# Shaping a nanobody against acyl carrier protein

The target is acyl carrier protein from Pedobacter.

Target sequence: MEEHKFLINFSKQFDETDPELIKIDTNFRELDEWSSLTALSVMAMSDTEYGVNLTAEDLGKSSTLADIYRIIKGKL

Starting nanobody, numbered sequentially along the chain: EVQLVESGGGVVQPGGSLRLSCVASRIIVSINIMAWYRQTPGNQRDWLATIYPEGDLLYADSVKGRFTVSRDNAKNTVYLQMNSLRPEDTALYYCRDSDYGYWGQGTLVTVSS

Co-folded model of the target and the binder:
Amino acid sequence: MEEHKFLINFSKQFDETDPELIKIDTNFRELDEWSSLTALSVMAMSDTEYGVNLTAEDLGKSSTLADIYRIIKGKL
Amino acid sequence: EVQLVESGGGVVQPGGSLRLSCVASRIIVSINIMAWYRQTPGNQRDWLATIYPEGDLLYADSVKGRFTVSRDNAKNTVYLQMNSLRPEDTALYYCRDSDYGYWGQGTLVTVSS
């Protein structure tokens, strides 16, 4: 799982967020579009793209995209 | 020095179409992340679309289905095809190299009856 591709996949879950704002060290809750709907979209993306069950608990423990990336990578 | 030169702007009626071009020098558009933005007076530049070297495309929902980004690697050029234009699409349109942070000078699009 390539970090660059993960960032592109994450960016696809947003409607109006400039992908330049989405970096590995970005705190995703600080993104203006972050919401329960985008959280659900990110969990669905994890399943579709990686076959990984990313849970609401996993997101609750995470602050940055690096945190999410490590969780997904550890479940591969 | 890197230059990004946009062209193709003009005046068009609502519902019309325009194709914008961004010709790049001293960078290679096929291996860089390239993007389109627009700006109205008094506002920040709004992100519209991104094309990645591998071919992945991202669009802002406000333009999805109406705008299409593409590139011609032989001409070192990125395009923005704009269809079904609306008065709110009136803006100065910019090309950007997101890897190095370069901006073009912009091309003006005016949509009015």

Every structure and binding outcome here comes from computation, not experiment.

## CDR2 and its neighboring loops

Problem: Binder Tyr52, in CDR2, rests against target His4 and Ile8. What does Tyr52Arg do?

Solution: The candidate ranks far lower than the starting design, which remains the incumbent. No reliable binding geometry emerges. A flexible, charged chain probably covers the target's nonpolar Ile8 less well than a broad ring.

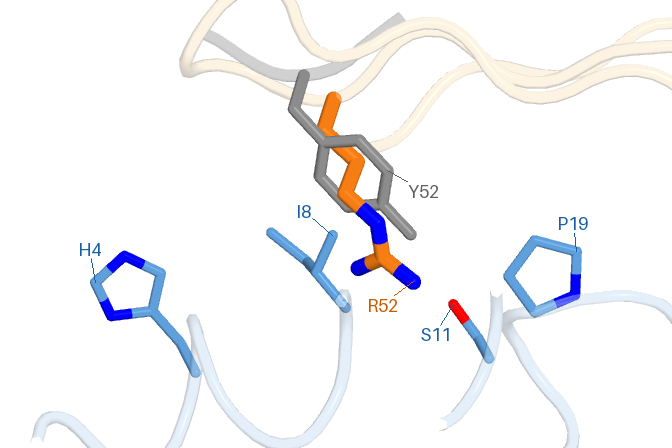
Tyr52Arg, with the old side chain in gray, the new in orange, and target His4, Ile8, Ser11 and Pro19 in blue. Here and below, any dashes link polar atoms that lie close in one sampled model; the description keeps to bonds found in a majority of the models.

Problem: Leu58, also in CDR2, lies against target Lys12 and Pro19. How does Leu58Glu fare?

Solution: It brings a large predicted loss, and the binder's placement becomes uncertain. Glutamate could in principle pair with lysine, but this spot seems to need nonpolar contact with the proline ring and the lysine's hydrocarbon stem.

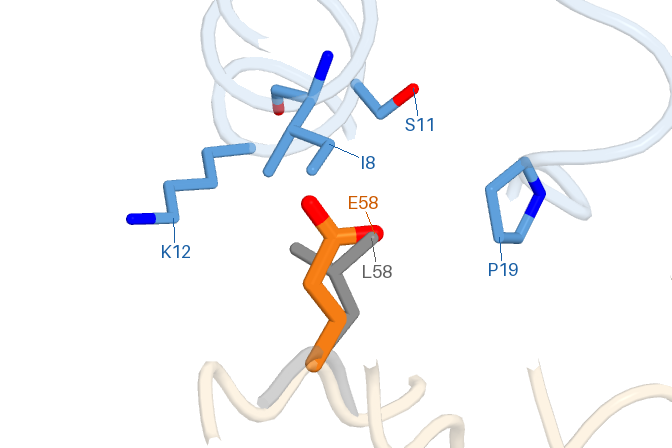
Leu58Glu laid onto the incumbent's pose, with target Ile8, Ser11, Lys12 and Pro19.

Problem: Binder Ile33 (CDR1) grazes target His4, Tyr52 meets target His4 and Ile8, and Arg96 (CDR3) lies against target Glu20 in a salt bridge. What follows from combining Ile33Pro, Tyr52Leu and Arg96Asn?

Solution: The trio is predicted to weaken binding greatly, leaving no dependable complex. Losing both a ring and a charge pair may be responsible, but no single substitution can be blamed.

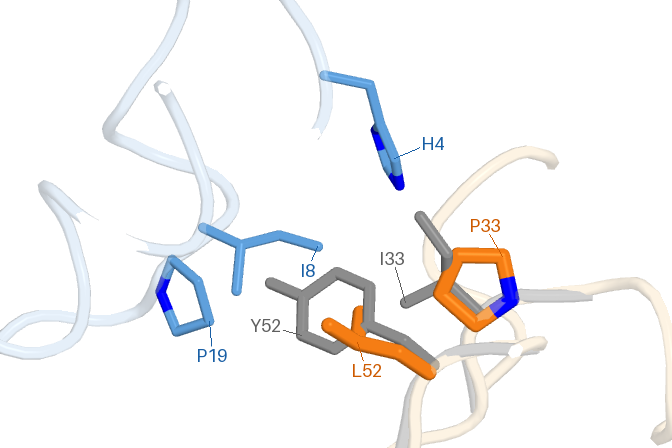
Tyr52Leu and Ile33Pro laid onto the incumbent's pose, with target His4, Ile8 and Pro19.

Problem: Glu54 in CDR2 hydrogen-bonds to target His4. What is the effect of Glu54Thr?

Solution: This candidate ranks higher and becomes the incumbent. Thr54 makes no lasting target contact, and binder Tyr52 no longer leans on target His4. The contacts do not explain the gain, though the hydrogen bond appears dispensable.

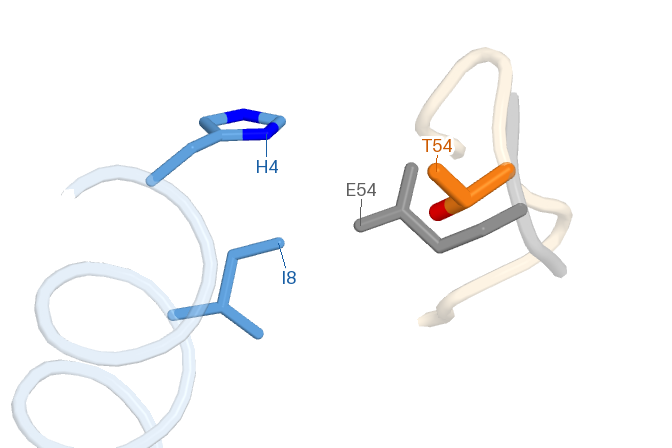
Glu54Thr, shown with target His4 and Ile8.

Problem: Binder Tyr52 still sits against target Ile8. How does Tyr52His compare?

Solution: It ranks far lower, without a well-defined bound position. Histidine keeps a ring, but one that is probably too small and polar to replace tyrosine against isoleucine.

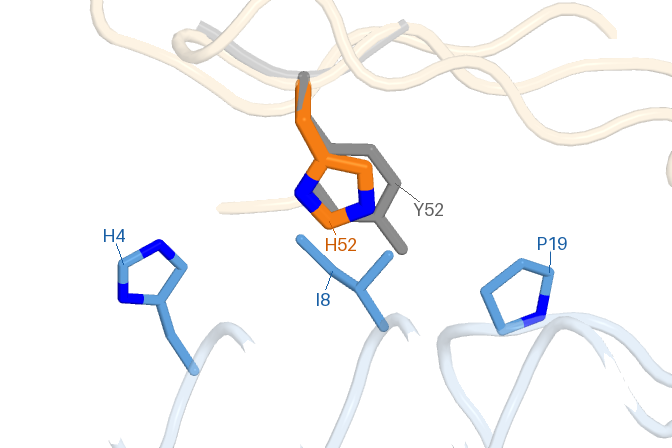
Tyr52His, shown with target His4, Ile8 and Pro19.

Problem: In CDR2, Leu57 has no stable target contact, Leu58 meets target Lys12 and Pro19, and Tyr59 skims target Asp15. What do Leu57Ile, Leu58Ile and Tyr59Leu do together?

Solution: They are predicted to strengthen binding, and all three join the incumbent. Ile57 brushes target Lys12, Ile58 adds target Ser11 to its partners, and Leu59 still skims target Asp15. In the framework, Tyr37 gains a hydrogen bond to target Glu20, and Ser62 gains one to target Glu16. Binder Arg96 and Ser98 lose their packing against target Glu20 but keep their polar bonds to it. Isoleucine's branching may fit position 58 better, although the credit belongs to the set.

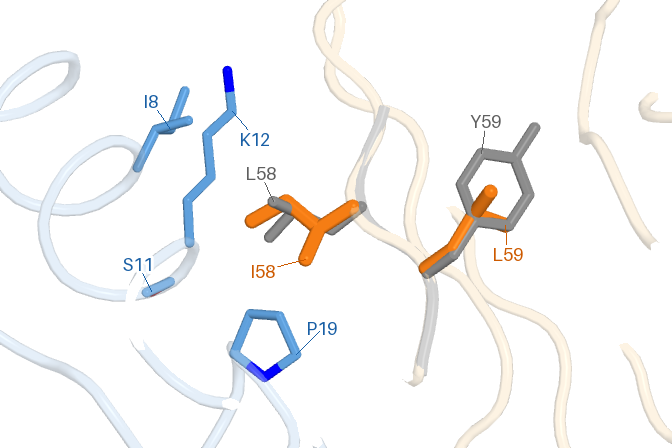
Leu58Ile and Tyr59Leu, shown with target Ile8, Ser11, Lys12 and Pro19.

## Charged and polar contacts of CDR2 and CDR3

Problem: Asp56 in CDR2 forms salt bridges with target Lys5 and Lys12 and touches target Ile8. Binder Ile58 meets target Ser11, Lys12 and Pro19, while binder Arg96 pairs with target Glu20. Where does a candidate with Asp56Pro, Ile58Val and Arg96His rank?

Solution: Far lower, with no trustworthy docking. Removing salt bridges from both loops is a plausible cause, though proline's rigidity or valine's shorter reach could contribute.

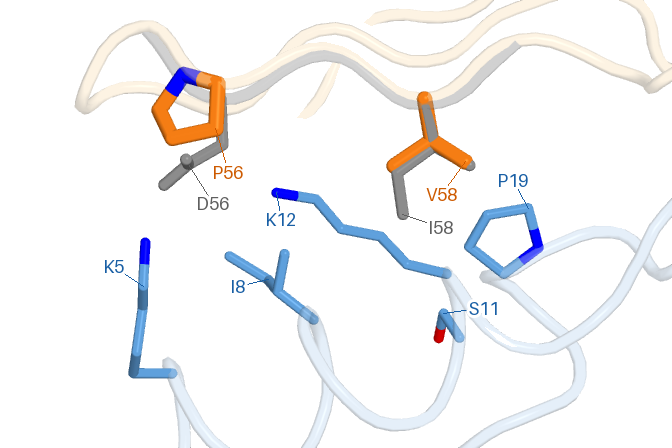
Asp56Pro and Ile58Val laid onto the incumbent's pose, with target Lys5, Ile8, Ser11, Lys12 and Pro19.

Problem: Ser98 in CDR3 hydrogen-bonds to target Glu20. What happens with Ser98Leu?

Solution: A large predicted loss follows, and the complex is poorly defined. Leucine has no hydroxyl to offer the carboxylate, and its nonpolar bulk may crowd that charge.

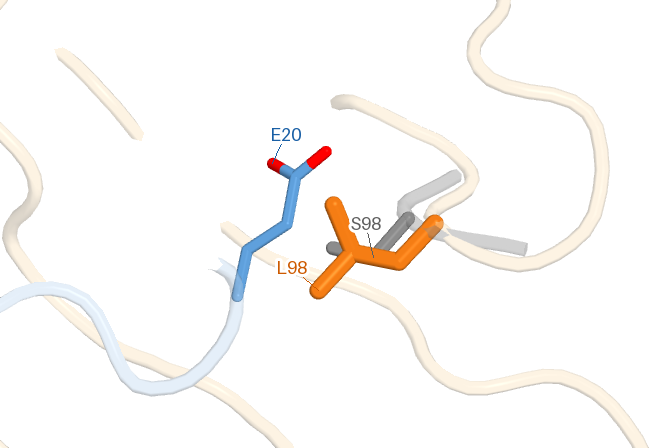
Ser98Leu, shown with target Glu20.

Problem: Binder Arg96 makes a salt bridge with target Glu20. What does Arg96Ile do on its own?

Solution: It is predicted to weaken binding sharply, and the binder finds no convincing position. Isoleucine has neither arginine's reach nor its charge, which suggests that this pairing helps anchor CDR3.

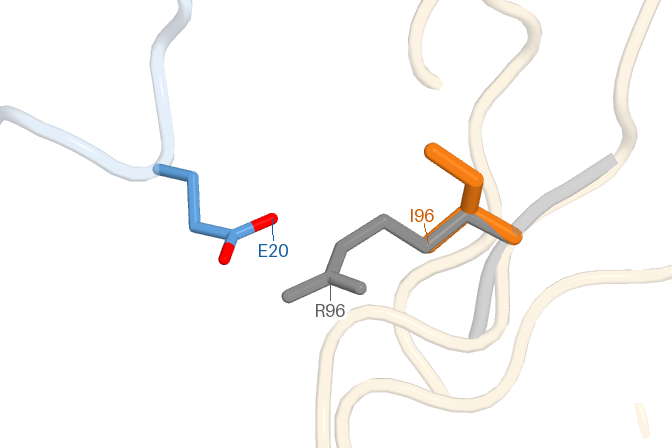
Arg96Ile laid onto the incumbent's pose, with target Glu20.

## CDR1

Problem: Ile28 in CDR1 makes no consistent contact with the target. How does Ile28Thr fare?

Solution: It yields a predicted gain and is carried into the incumbent. Thr28 also has no regular target partner, so the contacts offer no explanation. A more polar side chain might simply suit the loop.

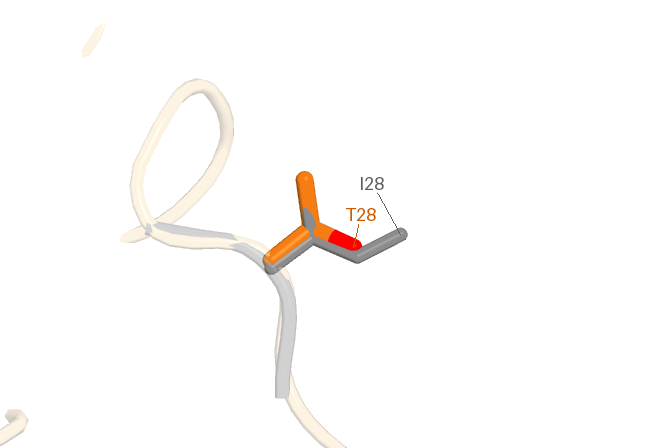
Ile28Thr, with no target residue near enough to draw.

## CDR2 and CDR3 along the target's helices and loop

Problem: Binder Asp56 bridges target Lys5 and Lys12 and lies against target Ile8. What comes of Asp56Ala?

Solution: The candidate ranks far lower and cannot be placed reliably. Alanine's methyl group cannot pair with either lysine, so the missing negative charge is the likely cause.

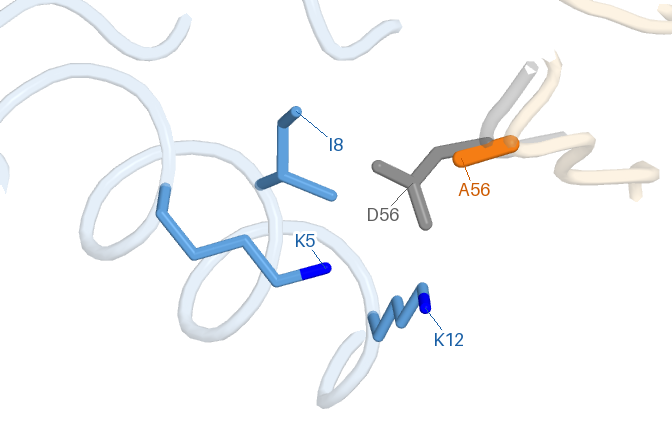
Asp56Ala laid onto the incumbent's pose, with target Lys5, Ile8 and Lys12.

Problem: Binder Leu59 lightly contacts target Asp15. How does Leu59Pro compare?

Solution: It ranks about level, so the incumbent keeps leucine. Pro59 makes the same glancing contact, suggesting that this side chain contributes little to the interface.

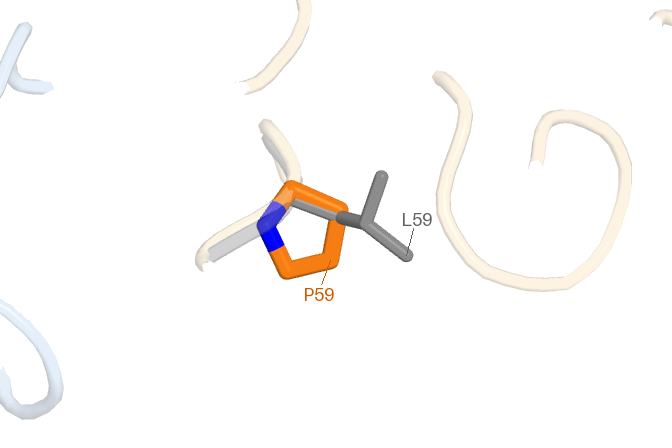
Leu59Pro, with no target residue close enough to show.

Problem: Binder Ile58 nestles against target Ser11, Lys12 and Pro19. What does Ile58Asp do?

Solution: The predicted loss is large, with no clear bound arrangement. Like glutamate earlier, aspartate probably puts a charge that prefers water where nonpolar packing is needed.

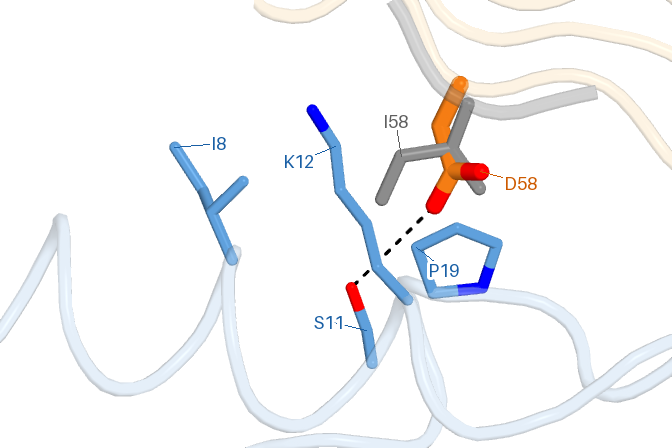
Ile58Asp, shown with target Ile8, Ser11, Lys12 and Pro19.

Problem: Thr50 in CDR2 just reaches target Pro19. What is the effect of Thr50Tyr?

Solution: This substitution ranks far lower, and the docking becomes uncertain. Aromatic rings often stack well on proline, but there may be no room for one here.

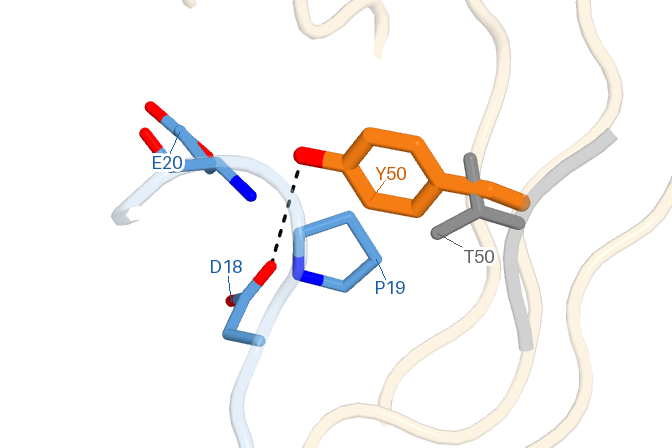
Thr50Tyr, shown with target Asp18, Pro19 and Glu20.

Problem: Binder Arg96 pairs with target Glu20. How does Arg96Asp fare?

Solution: Binding is predicted to weaken greatly, and no credible complex emerges. Aspartate may repel the target's glutamate, but neutral isoleucine also ranks far lower, so losing arginine may be reason enough.

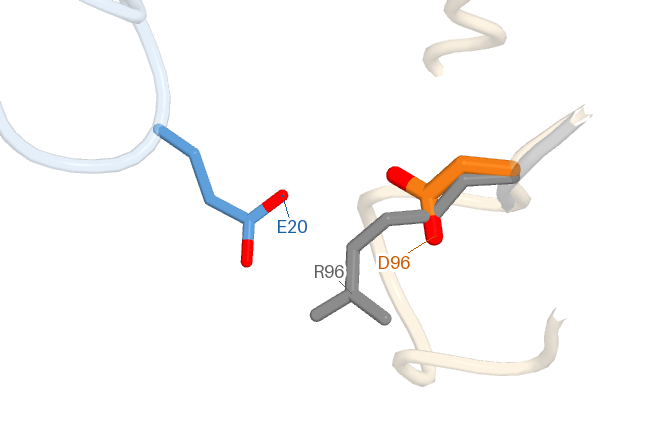
Arg96Asp laid onto the incumbent's pose, with target Glu20.

Problem: In CDR2, Thr50, Thr54 and Leu59 now make faint contact with target Pro19, Ile8 and Asp15, respectively. What results from Thr50Ser, Thr54Val and Leu59Pro together?

Solution: The result is a large predicted loss, and the incumbent stays. The binder shifts, leaving Ser50 grazing target Asp18 and Val54 and Pro59 without steady partners. Binder Ile33 now rests on target Glu20, binder Tyr52 hydrogen-bonds to that glutamate, and binder Ala60 meets target Glu16.

In exchange, binder Tyr37 loses its hydrogen bond to target Glu20, Tyr52 leaves target Ile8, and Asp56 loses its salt bridge to target Lys5. The new contacts apparently fail to compensate. Leu59Pro is about neutral alone, which points to the other substitutions or to the combination.

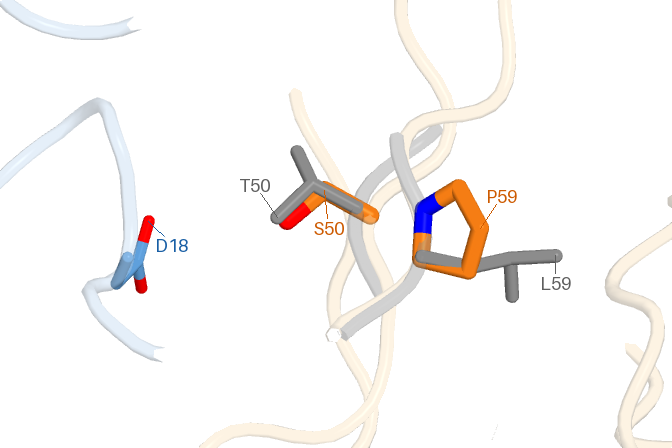
Thr50Ser and Leu59Pro, with the old binder laid onto the new pose beside target Asp18.

## The whole interface

The best design carries Ile28Thr, Glu54Thr, Leu57Ile, Leu58Ile and Tyr59Leu. It ranks far higher than the start, and its interface is confidently predicted.

Final sequence: EVQLVESGGGVVQPGGSLRLSCVASRITVSINIMAWYRQTPGNQRDWLATIYPTGDIILADSVKGRFTVSRDNAKNTVYLQMNSLRPEDTALYYCRDSDYGYWGQGTLVTVSS

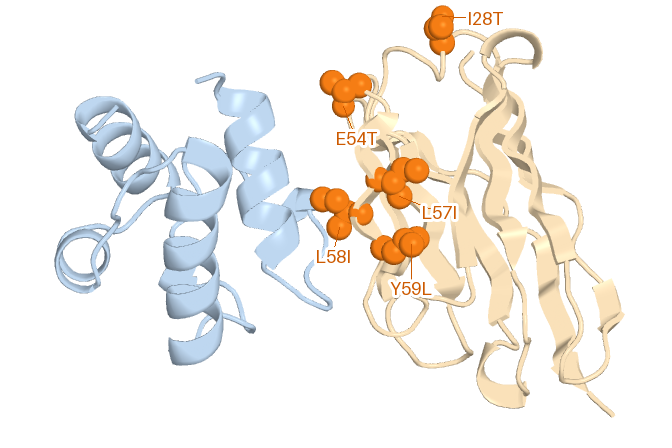
The final complex, with the target pale blue, the binder pale orange and the side chains that differ from the start as orange spheres.

In CDR2, the predictions favor a large aromatic at position 52 against target Ile8, an acid at 56 for target Lys5 and Lys12, and a branched nonpolar residue at 58 against target Ser11, Lys12 and Pro19. In CDR3, they favor arginine at 96 and a small hydrogen-bond donor at 98, both facing target Glu20.

The framework also contributes, although no candidate varies these positions. Binder Trp47 covers target Glu16 through Pro19, and binder Tyr37 hydrogen-bonds to target Asp18 and Glu20. Binder Asp61 and Ser62 hydrogen-bond to the target's Asp15–Glu16 stretch, despite the closeness of the two aspartates.

The predictions argue against acids at binder position 58, arginine or histidine at 52, bulky residues at 50 or 98, and giving up the salt bridges at 56 or 96.